The target is the outer-membrane lipoprotein LolB from Gammaproteobacteria.

Target sequence: MGAALTTSCASTDPKSEQPVETLPRVPGGLVKWEAKGKASFTHQGATETARFHWARSTPQNDAITVSGPFSVNRQTIERWDDQLIWRDGEQVRPLSDLDPDSPALTALTAIPPEALGRWLLGAQPDSAAWVVDVTEWQAISPWQAPSRVTIRGSGLEIKVIISQWEFSPAP

Starting binder: NKIIKLLIIHLIVFSIYMSIYSIFESIWDEAFEKPPESEESNEEYLRFLRELNELFDKIQDFFIRIFRRLRRELRRELRRERR

Predicted complex (target, then binder):
Amino acid sequence: MGAALTTSCASTDPKSEQPVETLPRVPGGLVKWEAKGKASFTHQGATETARFHWARSTPQNDAITVSGPFSVNRQTIERWDDQLIWRDGEQVRPLSDLDPDSPALTALTAIPPEALGRWLLGAQPDSAAWVVDVTEWQAISPWQAPSRVTIRGSGLEIKVIISQWEFSPAP
Amino acid sequence: NKIIKLLIIHLIVFSIYMSIYSIFESIWDEAFEKPPESEESNEEYLRFLRELNELFDKIQDFFIRIFRRLRRELRRELRRERR
Repeated sequence: MGAALTTSCASTDPKSEQPVETLPRVPGGLVKWEAKGKASFTHQGATETARFHWARSTPQNDAITVSGPFSVNRQTIERWDDQLIWRDGEQVRPLSDLDPDSPALTALTAIPPEALGRWLLGAQPDSAAWVVDVTEWQAISPWQAPSRVTIRGSGLEIKVIISQWEFSPAP
Repeated sequence: NKIIKLLIIHLIVFSIYMSIYSIFESIWDEAFEKPPESEESNEEYLRFLRELNELFDKIQDFFIRIFRRLRRELRRELRRERR
């Protein structure tokens, strides 16, 4: 006697791909994360695109590495609180060294990178001047996180595809 | 002339790298133009883009090593002709 034979339910694996919309959204205030993907910046008919690796290590610190055709020296935009630094290899340069007509520079002067990073996580802007539309989501267990984001405002259109997220536990 | 040969090799290697880079950019540009039609196709496409980026990173590392070696050889040959 003692045949506990109804263990089949416990041995059933869940389906490997749950619908993304059933997962809770990643917290918009998450303080440590990384994202990889590509962004497109359009302003006044001019478009720039770049593959990126965005790392937020603390609420006050970002490092955004961009890939260009000459990726021998990695180009990085660093945020230290409200300050932006452009690093080209071993050299640190002011952001004013960038092309002033650049759609990407225009976006970075119009949107503080702290806020832009939160919008990529799915947070909504505080101002009606900006429209943030997360058009696609992806499963990053245990959350759903954005995979496509469109940002519009101030004559800018920014489209972002995020192919990879890494989330670290908040301290 | 060794210096001229190194410069020609540099140009050839650079041309090959730029061709590969252009292909990767073209694939990413297509991603912006074709939103996914389903949740399943989106997950597959994002996985593809992730694997593509990993492959390209390895290719970049390979070419960076080649460029460093070519620059080192060129620097050595220029030192030999400094007189």

Everything said here about structure and binding comes from a structure prediction model's own scoring of the interface, not from experiment.

### Round 1: Asp29→Asn

The binder bearing Asp29→Asn is predicted to outperform the starting design, so it becomes the working design. Asp29 sits in the loop after helix 1, where it forms a salt bridge with the target's Lys38. Asn29 only grazes Lys38 and Thr49. The gains lie elsewhere: the binder's Phe14 and Tyr17 now rest on the target's Val72, and its Asp57 pairs with Arg74. Those new contacts may outweigh the lost charge pair, since Lys38 still has the binder's Glu25 as a partner.

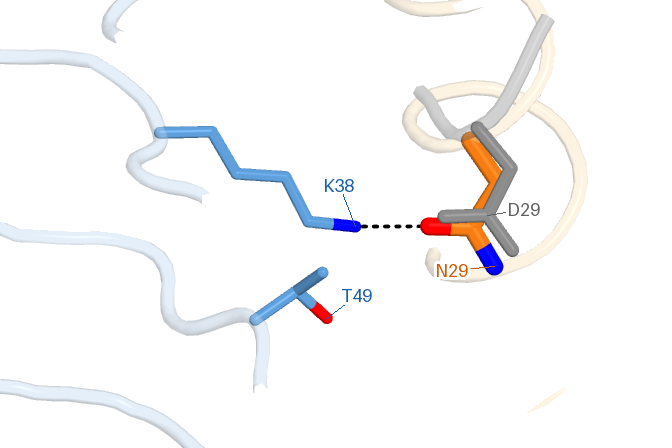
Close-up of Asp29→Asn beside the target's Lys38 and Thr49, with the old side chain in gray, the new one in orange and the target's residues in blue. Dashes in these pictures mark polar contacts in a single prediction; the description keeps to bonds found in a majority of the models.

### Round 2: Tyr17→Met, Glu40→Arg, Ile64→Phe

Predicted affinity for Tyr17→Met, Glu40→Arg and Ile64→Phe together: compromised. The working design stays. In helix 1, Tyr17 leans on the target's Val72, while Met17 makes only slight contact with Pro69. In helix 2, residue 64 keeps its packing on Val72 as Phe, and residue 40 has no steady contact before or after. The binder's Gln60 loses its hydrogen bonds to Arg74 and the backbone of Val72. Losing those polar contacts may matter, but the three edits can't be separated.

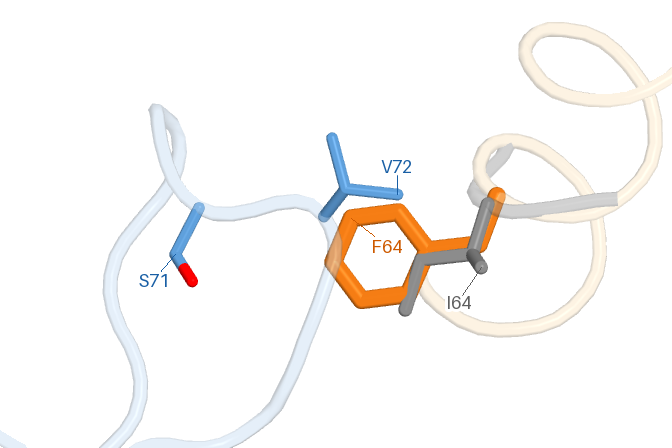
Close-up of Ile64→Phe near the target's Ser71 and Val72, with the old binder laid onto the new pose.

### Round 3: Tyr45→His, Asn53→Ile, Phe56→Tyr

Three changes are made in helix 2: Tyr45→His, Asn53→Ile and Phe56→Tyr. The predicted outcome for binding is a large decline, and the working design is kept. Beforehand, Phe56 packs against the target's Arg51, Asn53 lightly touches Gly37, Arg51 and Ser163, and Tyr45 has no steady contact. Afterwards the model can't place the binder with confidence, so there are no new contacts to read. Ile53 can't hydrogen-bond through its side chain, which may suit these largely polar neighbors poorly, though any of the three could be responsible.

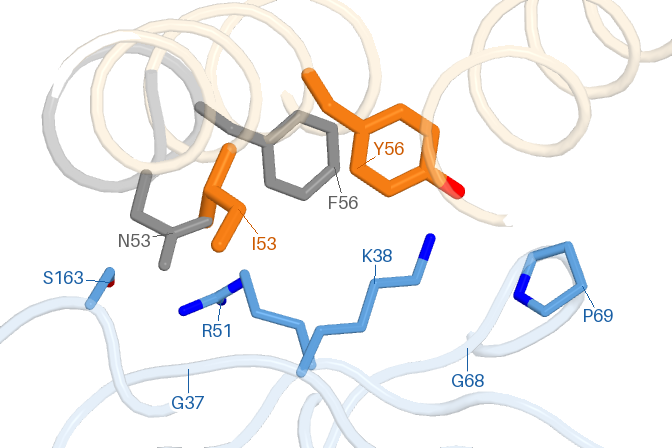
Close-up of Asn53→Ile and Phe56→Tyr, with the target's Gly37, Lys38, Arg51, Gly68, Pro69 and Ser163.

### Round 4: Glu25→Gln, Glu40→Arg

The effect of Glu25→Gln with Glu40→Arg on target engagement is predicted to be a reduction relative to the working design, which carries on unchanged. Glu25, in helix 1, forms a salt bridge with the target's Lys38. Gln25 hydrogen-bonds to Lys38 and Thr49 instead. Residue 40 again touches nothing steadily in either form. A neutral Gln can't balance the charge on Lys38, which may be the cost here, though the edits came as a pair.

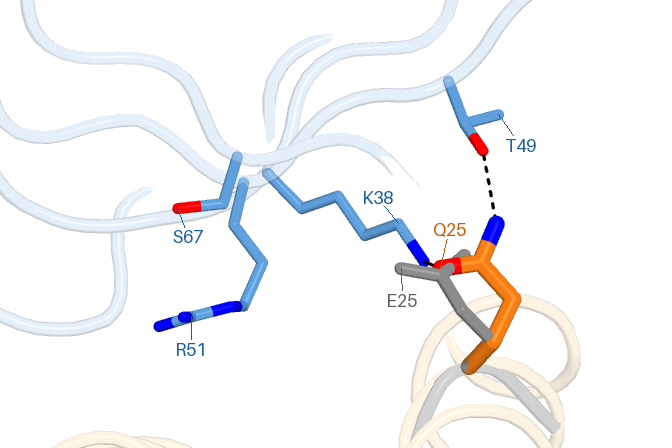
Close-up of Glu25→Gln, with the target's Lys38, Thr49, Arg51 and Ser67.

### Round 5: Tyr17→His

The binder bearing Tyr17→His alone is predicted to underperform the working design, and it is dropped. Tyr17 packs on the target's Val72; His17 finds no steady contact. The binder's Phe14 shifts from Val72 to Phe70, Met18 also reaches Phe70, and Gln60 loses its hydrogen bonds to Arg74 and the backbone of Val72. His is smaller and more polar than Tyr, so it is probably a weaker partner for a greasy valine.

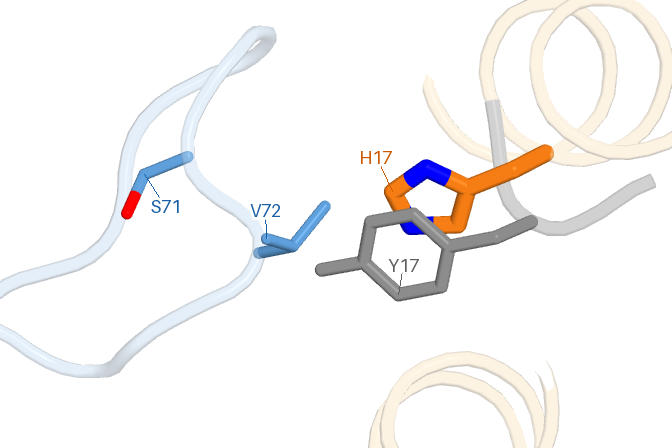
Close-up of Tyr17→His, with the target's Ser71 and Val72.

### Round 6: Tyr17→Phe, Asn42→Thr, Phe67→Met

Predicted affinity for the trio Tyr17→Phe, Asn42→Thr and Phe67→Met: compromised. The working design stands. Phe17 packs on the target's Pro69 rather than Val72. In helix 2, Asn42 brushes Glu136, Trp137 and Ser147, and Thr42 loses the touch on Trp137. Met67 stays on Val72, as Phe67 did. The binder's Tyr45 gains a hydrogen bond to Arg148, but Phe14 leaves Val72 and Gln60 gives up its bond to that residue's backbone. Phe17 keeps the ring but lacks Tyr's hydroxyl, which may contribute; the trio doesn't isolate it.

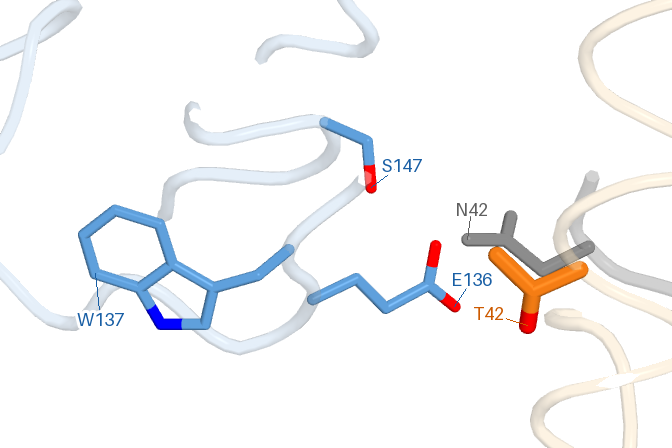
Close-up of Asn42→Thr, with the target's Glu136, Trp137 and Ser147.

### Round 7: Phe14→Tyr, Asn53→Ser

Two changes are made to the binder: Phe14→Tyr in helix 1 and Asn53→Ser in helix 2. The predicted outcome for binding is a decline, so neither is kept. Phe14 packs on the target's Val72, while Tyr14 has no steady contact. Asn53 lightly touches Gly37, Arg51 and Ser163; Ser53 reaches only Arg51. The binder's Asn42 gains a hydrogen bond to Ser147, but Asp57 loses its salt bridge with Arg74 and Gln60 loses its hydrogen bonds. Ser is shorter than Asn, which may explain its smaller reach, but not how the loss divides between the two edits.

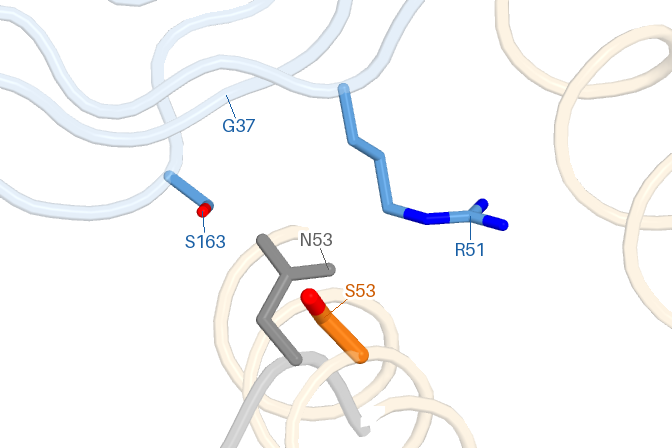
Close-up of Asn53→Ser, with the target's Gly37, Arg51 and Ser163.

### Round 8: Trp28→Ala

The effect of Trp28→Ala on target engagement is predicted to be a reduction relative to the working design, which keeps its Trp. In the loop after helix 1, Trp28 lies against the target's Gly37, Lys38 and Ile161. Ala28 meets only Lys38. The binder's Pro36 and Asn42 pick up Arg148 and Ser147, while Phe14 comes off Val72 and Gln60 loses contacts around Val72 and Arg74. The likely reason is size: Ala is too small to cover what an aromatic ring covers.

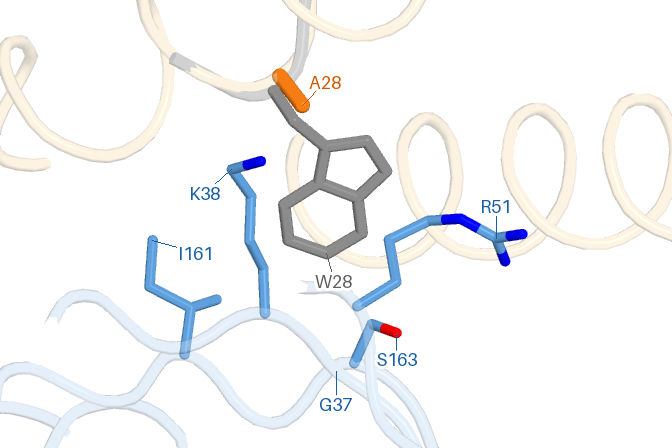
Close-up of Trp28→Ala, with the target's Gly37, Lys38, Arg51, Ile161 and Ser163.

### Round 9: Glu25→Gln, Trp28→Tyr, Arg50→Gln

The binder bearing Glu25→Gln, Trp28→Tyr and Arg50→Gln is predicted to underperform the working design by a wide margin, and it is set aside. The old contacts are Glu25's salt bridge with the target's Lys38, Trp28's packing on Gly37, Lys38 and Ile161, and, from helix 2, Arg50's packing on Gln164. With all three edits, the model finds no placement it trusts. Losing the negative charge opposite Lys38 may contribute, but the blame can't be assigned.

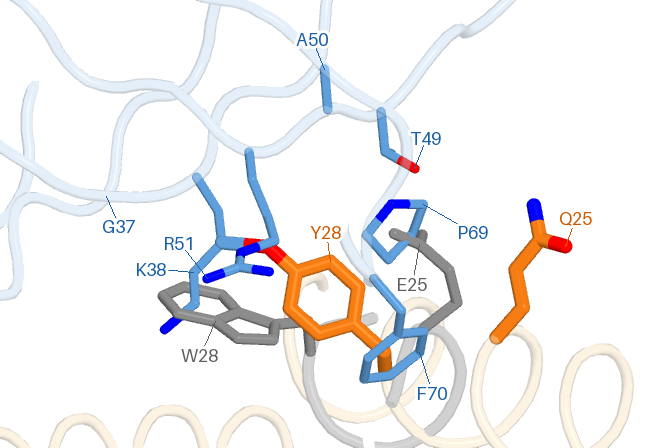
Close-up of Trp28→Tyr and Glu25→Gln, with the target's Gly37, Lys38, Thr49, Ala50, Arg51, Pro69 and Phe70.

### Round 10: Arg82→Leu

Predicted affinity for Arg82→Leu: essentially unaltered, and the working design is retained. Residue 82 is near the far end of helix 2 and has no steady contact with the target as Arg or as Leu. Even a switch from charged to greasy probably matters little to binding where there is no target surface to meet.

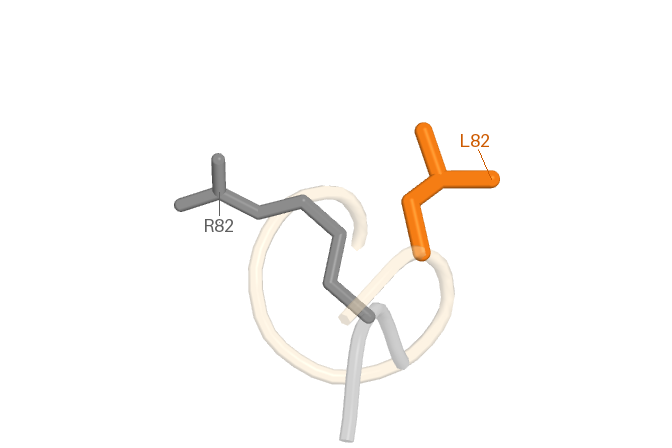
Close-up of Arg82→Leu, with the old binder laid onto the new pose and no target residue close enough to be drawn.

### Round 11: Phe32→Asn, Leu49→Arg, Asp61→His

Three changes are made: Phe32→Asn in the loop, and Leu49→Arg and Asp61→His in helix 2. The predicted outcome for binding is a large decline, and the working design remains. Phe32 packs across the target's Lys38, Ala39, Ser40, Lys159, Val160 and Ile161. Leu49 lightly touches Ile161 and Ser163, and Asp61 forms a salt bridge with Arg74. The edited binder has no reliable predicted pose. Asn is small and polar, so it probably can't replace Phe32's broad contact, but the other two edits may be just as costly.

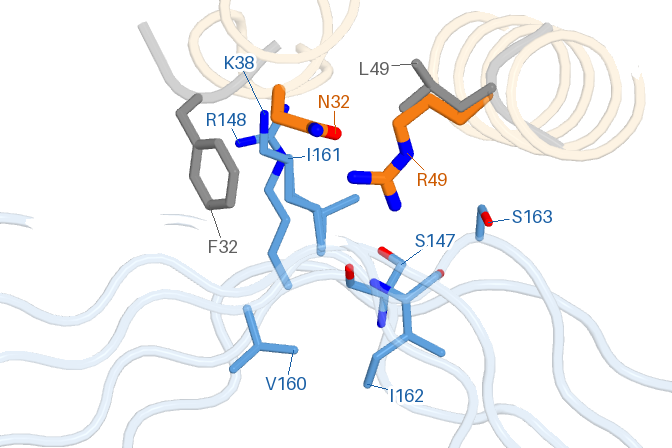
Close-up of Phe32→Asn and Leu49→Arg, with the variant laid onto the earlier design's pose and the target's Lys38, Ser147, Arg148, Val160, Ile161, Ile162 and Ser163.

### Round 12: Phe14→Lys, Trp28→Tyr, Tyr45→Gln

The effect of Phe14→Lys, Trp28→Tyr and Tyr45→Gln on target engagement is predicted to be an improvement, and the trio enters the working design. Lys14 trades packing on the target's Val72 for a hydrogen bond to the backbone of Phe70. Tyr28 packs on Lys38 and Arg51, giving up Gly37 and Ile161. Gln45 hydrogen-bonds to Arg148, where Tyr45 had no steady contact. The binder's Tyr21 and Pro36 also gain contacts, with the backbone of Ser67 and with Arg148. The new polar contacts may drive the gain, though no single edit can claim it.

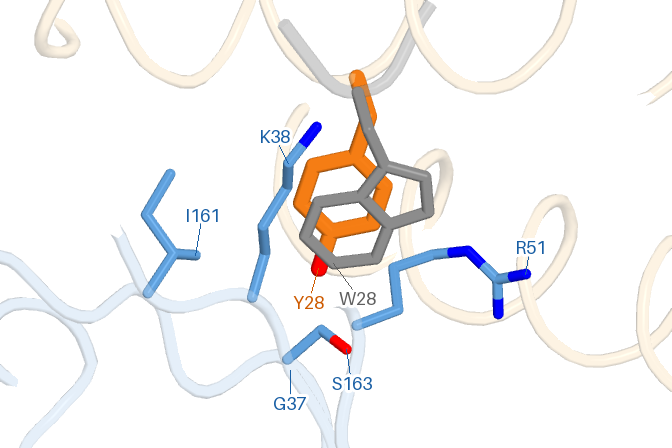
Close-up of Trp28→Tyr, with the target's Gly37, Lys38, Arg51, Ile161 and Ser163.

### Round 13: Glu43→Arg, Gln45→Arg, Ile64→Gln

The binder bearing Glu43→Arg, Gln45→Arg and Ile64→Gln, all in helix 2, is predicted to fall far short of the working design, which is kept. On paper it gains contacts: Arg43 pairs with the target's Glu17, Arg45 pairs with Glu136, and Gln64 stays on Val72 while hydrogen-bonding to Arg74. But Arg45 also sits close to the target's Arg148, and the binder loses Ala31's backbone hydrogen bond to Arg148 and part of Phe32's packing. Repulsion between the two arginines is a plausible cost, though not an isolated one.

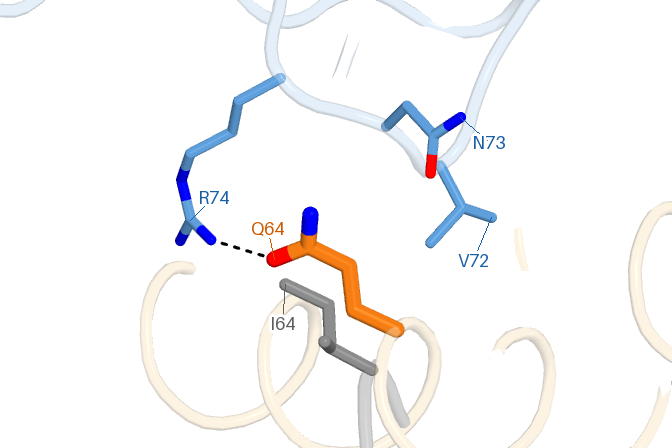
Close-up of Ile64→Gln, with the target's Val72, Asn73 and Arg74.

### Round 14: Glu40→Thr

Predicted affinity for Glu40→Thr: about the same, so the working design doesn't change. Residue 40 has no steady contact with the target in either form. Elsewhere, the binder's Gln60 gains a hydrogen bond to Arg51 and Tyr21 loses the one to the backbone of Ser67. With no partner at this position, Glu40's charge probably contributes little.

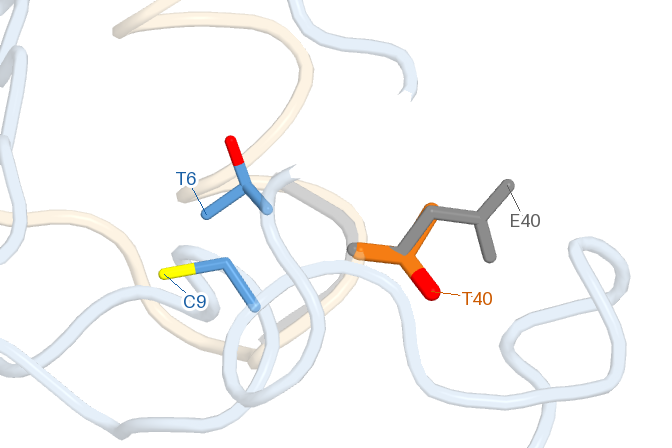
Close-up of Glu40→Thr, with the target's Thr6 and Cys9.

### Round 15: Ala31→Asp, Phe67→Tyr

Two changes are made to the binder: Ala31→Asp in the loop and Phe67→Tyr in helix 2. The predicted outcome for binding is an improvement, and both are carried forward. Ala31's backbone hydrogen bond to the target's Arg148 is gone, with Asp31 merely grazing that residue. Tyr67 packs on Val72 just as Phe67 did. The contacts at the edited positions therefore don't explain the gain. It may come from helix 1, where Tyr17 now hydrogen-bonds to the backbone of Gly68 and packs on Ser71, and Tyr21 hydrogen-bonds to the backbone of Thr49.

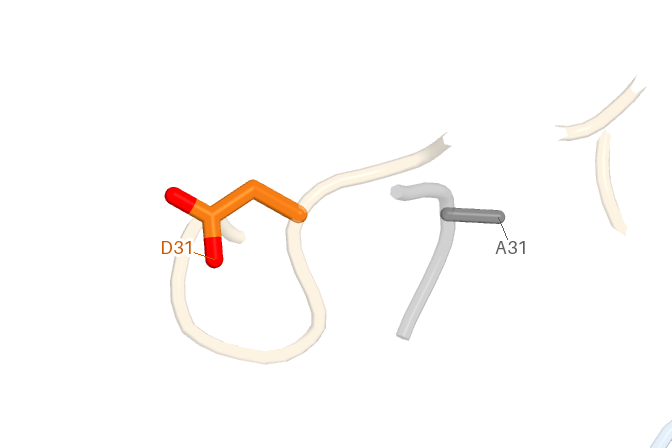
Close-up of Ala31→Asp, with the old binder laid onto the new pose and no target residue close enough to be drawn.

### Round 16: Gln60→Asp, Ile64→Gln, Tyr67→Phe

The effect of Gln60→Asp, Ile64→Gln and Tyr67→Phe on target engagement is predicted to be a reduction, and the working design holds. Gln60 hydrogen-bonds to the target's Ser67, Arg74 and the backbone of Val72. The binder shifts in its new pose, and Asp60 bonds to Ser71 and packs on Phe70 instead. Gln64 only skims Ser71, where Ile64 packed on Val72, Asn73 and Arg74, and Phe67 loses Val72. Tyr17 and Tyr21 also lose their newly won hydrogen bonds. Asp is shorter than Gln, which may make Gln60's set of contacts hard to keep, but the edits act together.

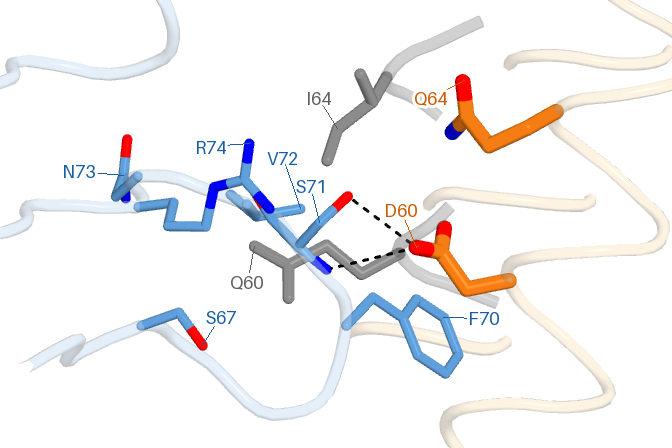
Close-up of Gln60→Asp and Ile64→Gln, with the target's Ser67, Phe70, Ser71, Val72, Asn73 and Arg74.

### Round 17: Glu25→Gln, Leu46→Tyr, Asp57→Asn

The binder bearing Glu25→Gln, Leu46→Tyr and Asp57→Asn is predicted to underperform the working design by a large margin, and it is rejected. Glu25 holds its salt bridge with the target's Lys38. Leu46 packs on Gln138, Ser147 and Ser163. Asp57 pairs with Arg74 through its side chain and also bonds to it through its backbone. The edited binder no longer settles into a credible pose. Two acids that face basic target residues are neutralized at once, a likely but unproven cause.

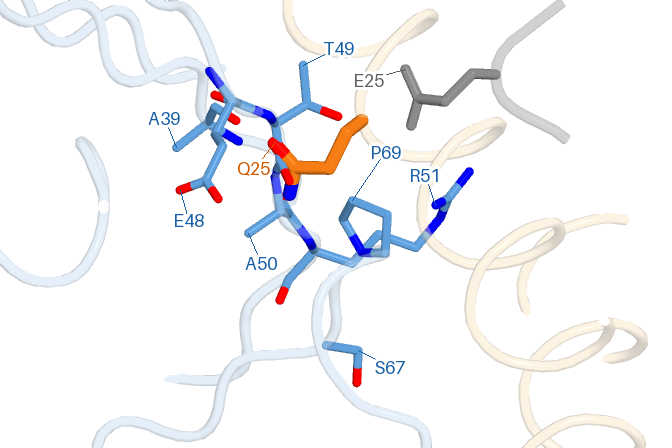
Close-up of Glu25→Gln, with the variant laid onto the earlier design's pose and the target's Ala39, Glu48, Thr49, Ala50, Arg51, Ser67 and Pro69.

### The final design

The best design is the one from round 15, predicted to be far better than the start. It carries Phe14→Lys, Trp28→Tyr, Asp29→Asn, Ala31→Asp, Tyr45→Gln and Phe67→Tyr.

Final binder: NKIIKLLIIHLIVKSIYMSIYSIFESIYNEDFEKPPESEESNEEQLRFLRELNELFDKIQDFFIRIYRRLRRELRRELRRERR

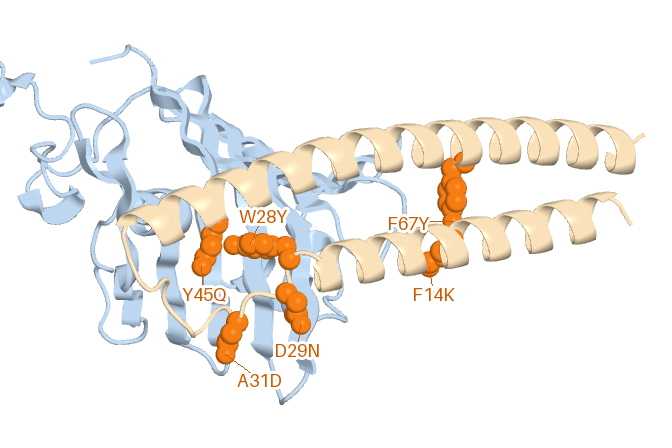
The whole final complex, with the target in pale blue, the binder in pale orange, and the side chains that differ from the start shown as orange spheres.

### What this target wants from a binder

The predictions favor acids facing the target's basic residues: Glu25 toward Lys38, and Asp57 and Asp61 toward Arg74. Every set of edits that neutralized one of them fell, though none was tested alone. Not every salt bridge is essential, since Asp29→Asn gave a gain by itself.

Position 17 favors Tyr. His alone lost ground, and Met and Phe did so in company. Position 28 needs more than Ala. Trp serves there, and Tyr appears in both a winning and a losing trio. Phe32 and Leu46 supply nonpolar packing, and the sets that replaced them failed badly, again without isolating either.

In helix 2, Gln60 suits the polar stretch from Ser67 to Arg74, and Ile64 packs beside it. Near Arg148, a neutral Gln45 looks better than a positive charge. Positions 40 and 82 lie off the interface, and the single edits there, to Thr and Leu, changed little.

The main things to avoid are stripping acids from opposite Lys38 and Arg74, shrinking the aromatic at position 28, and placing Arg beside Arg148. New contacts alone are no guarantee: round 13 gained several and still fell far behind.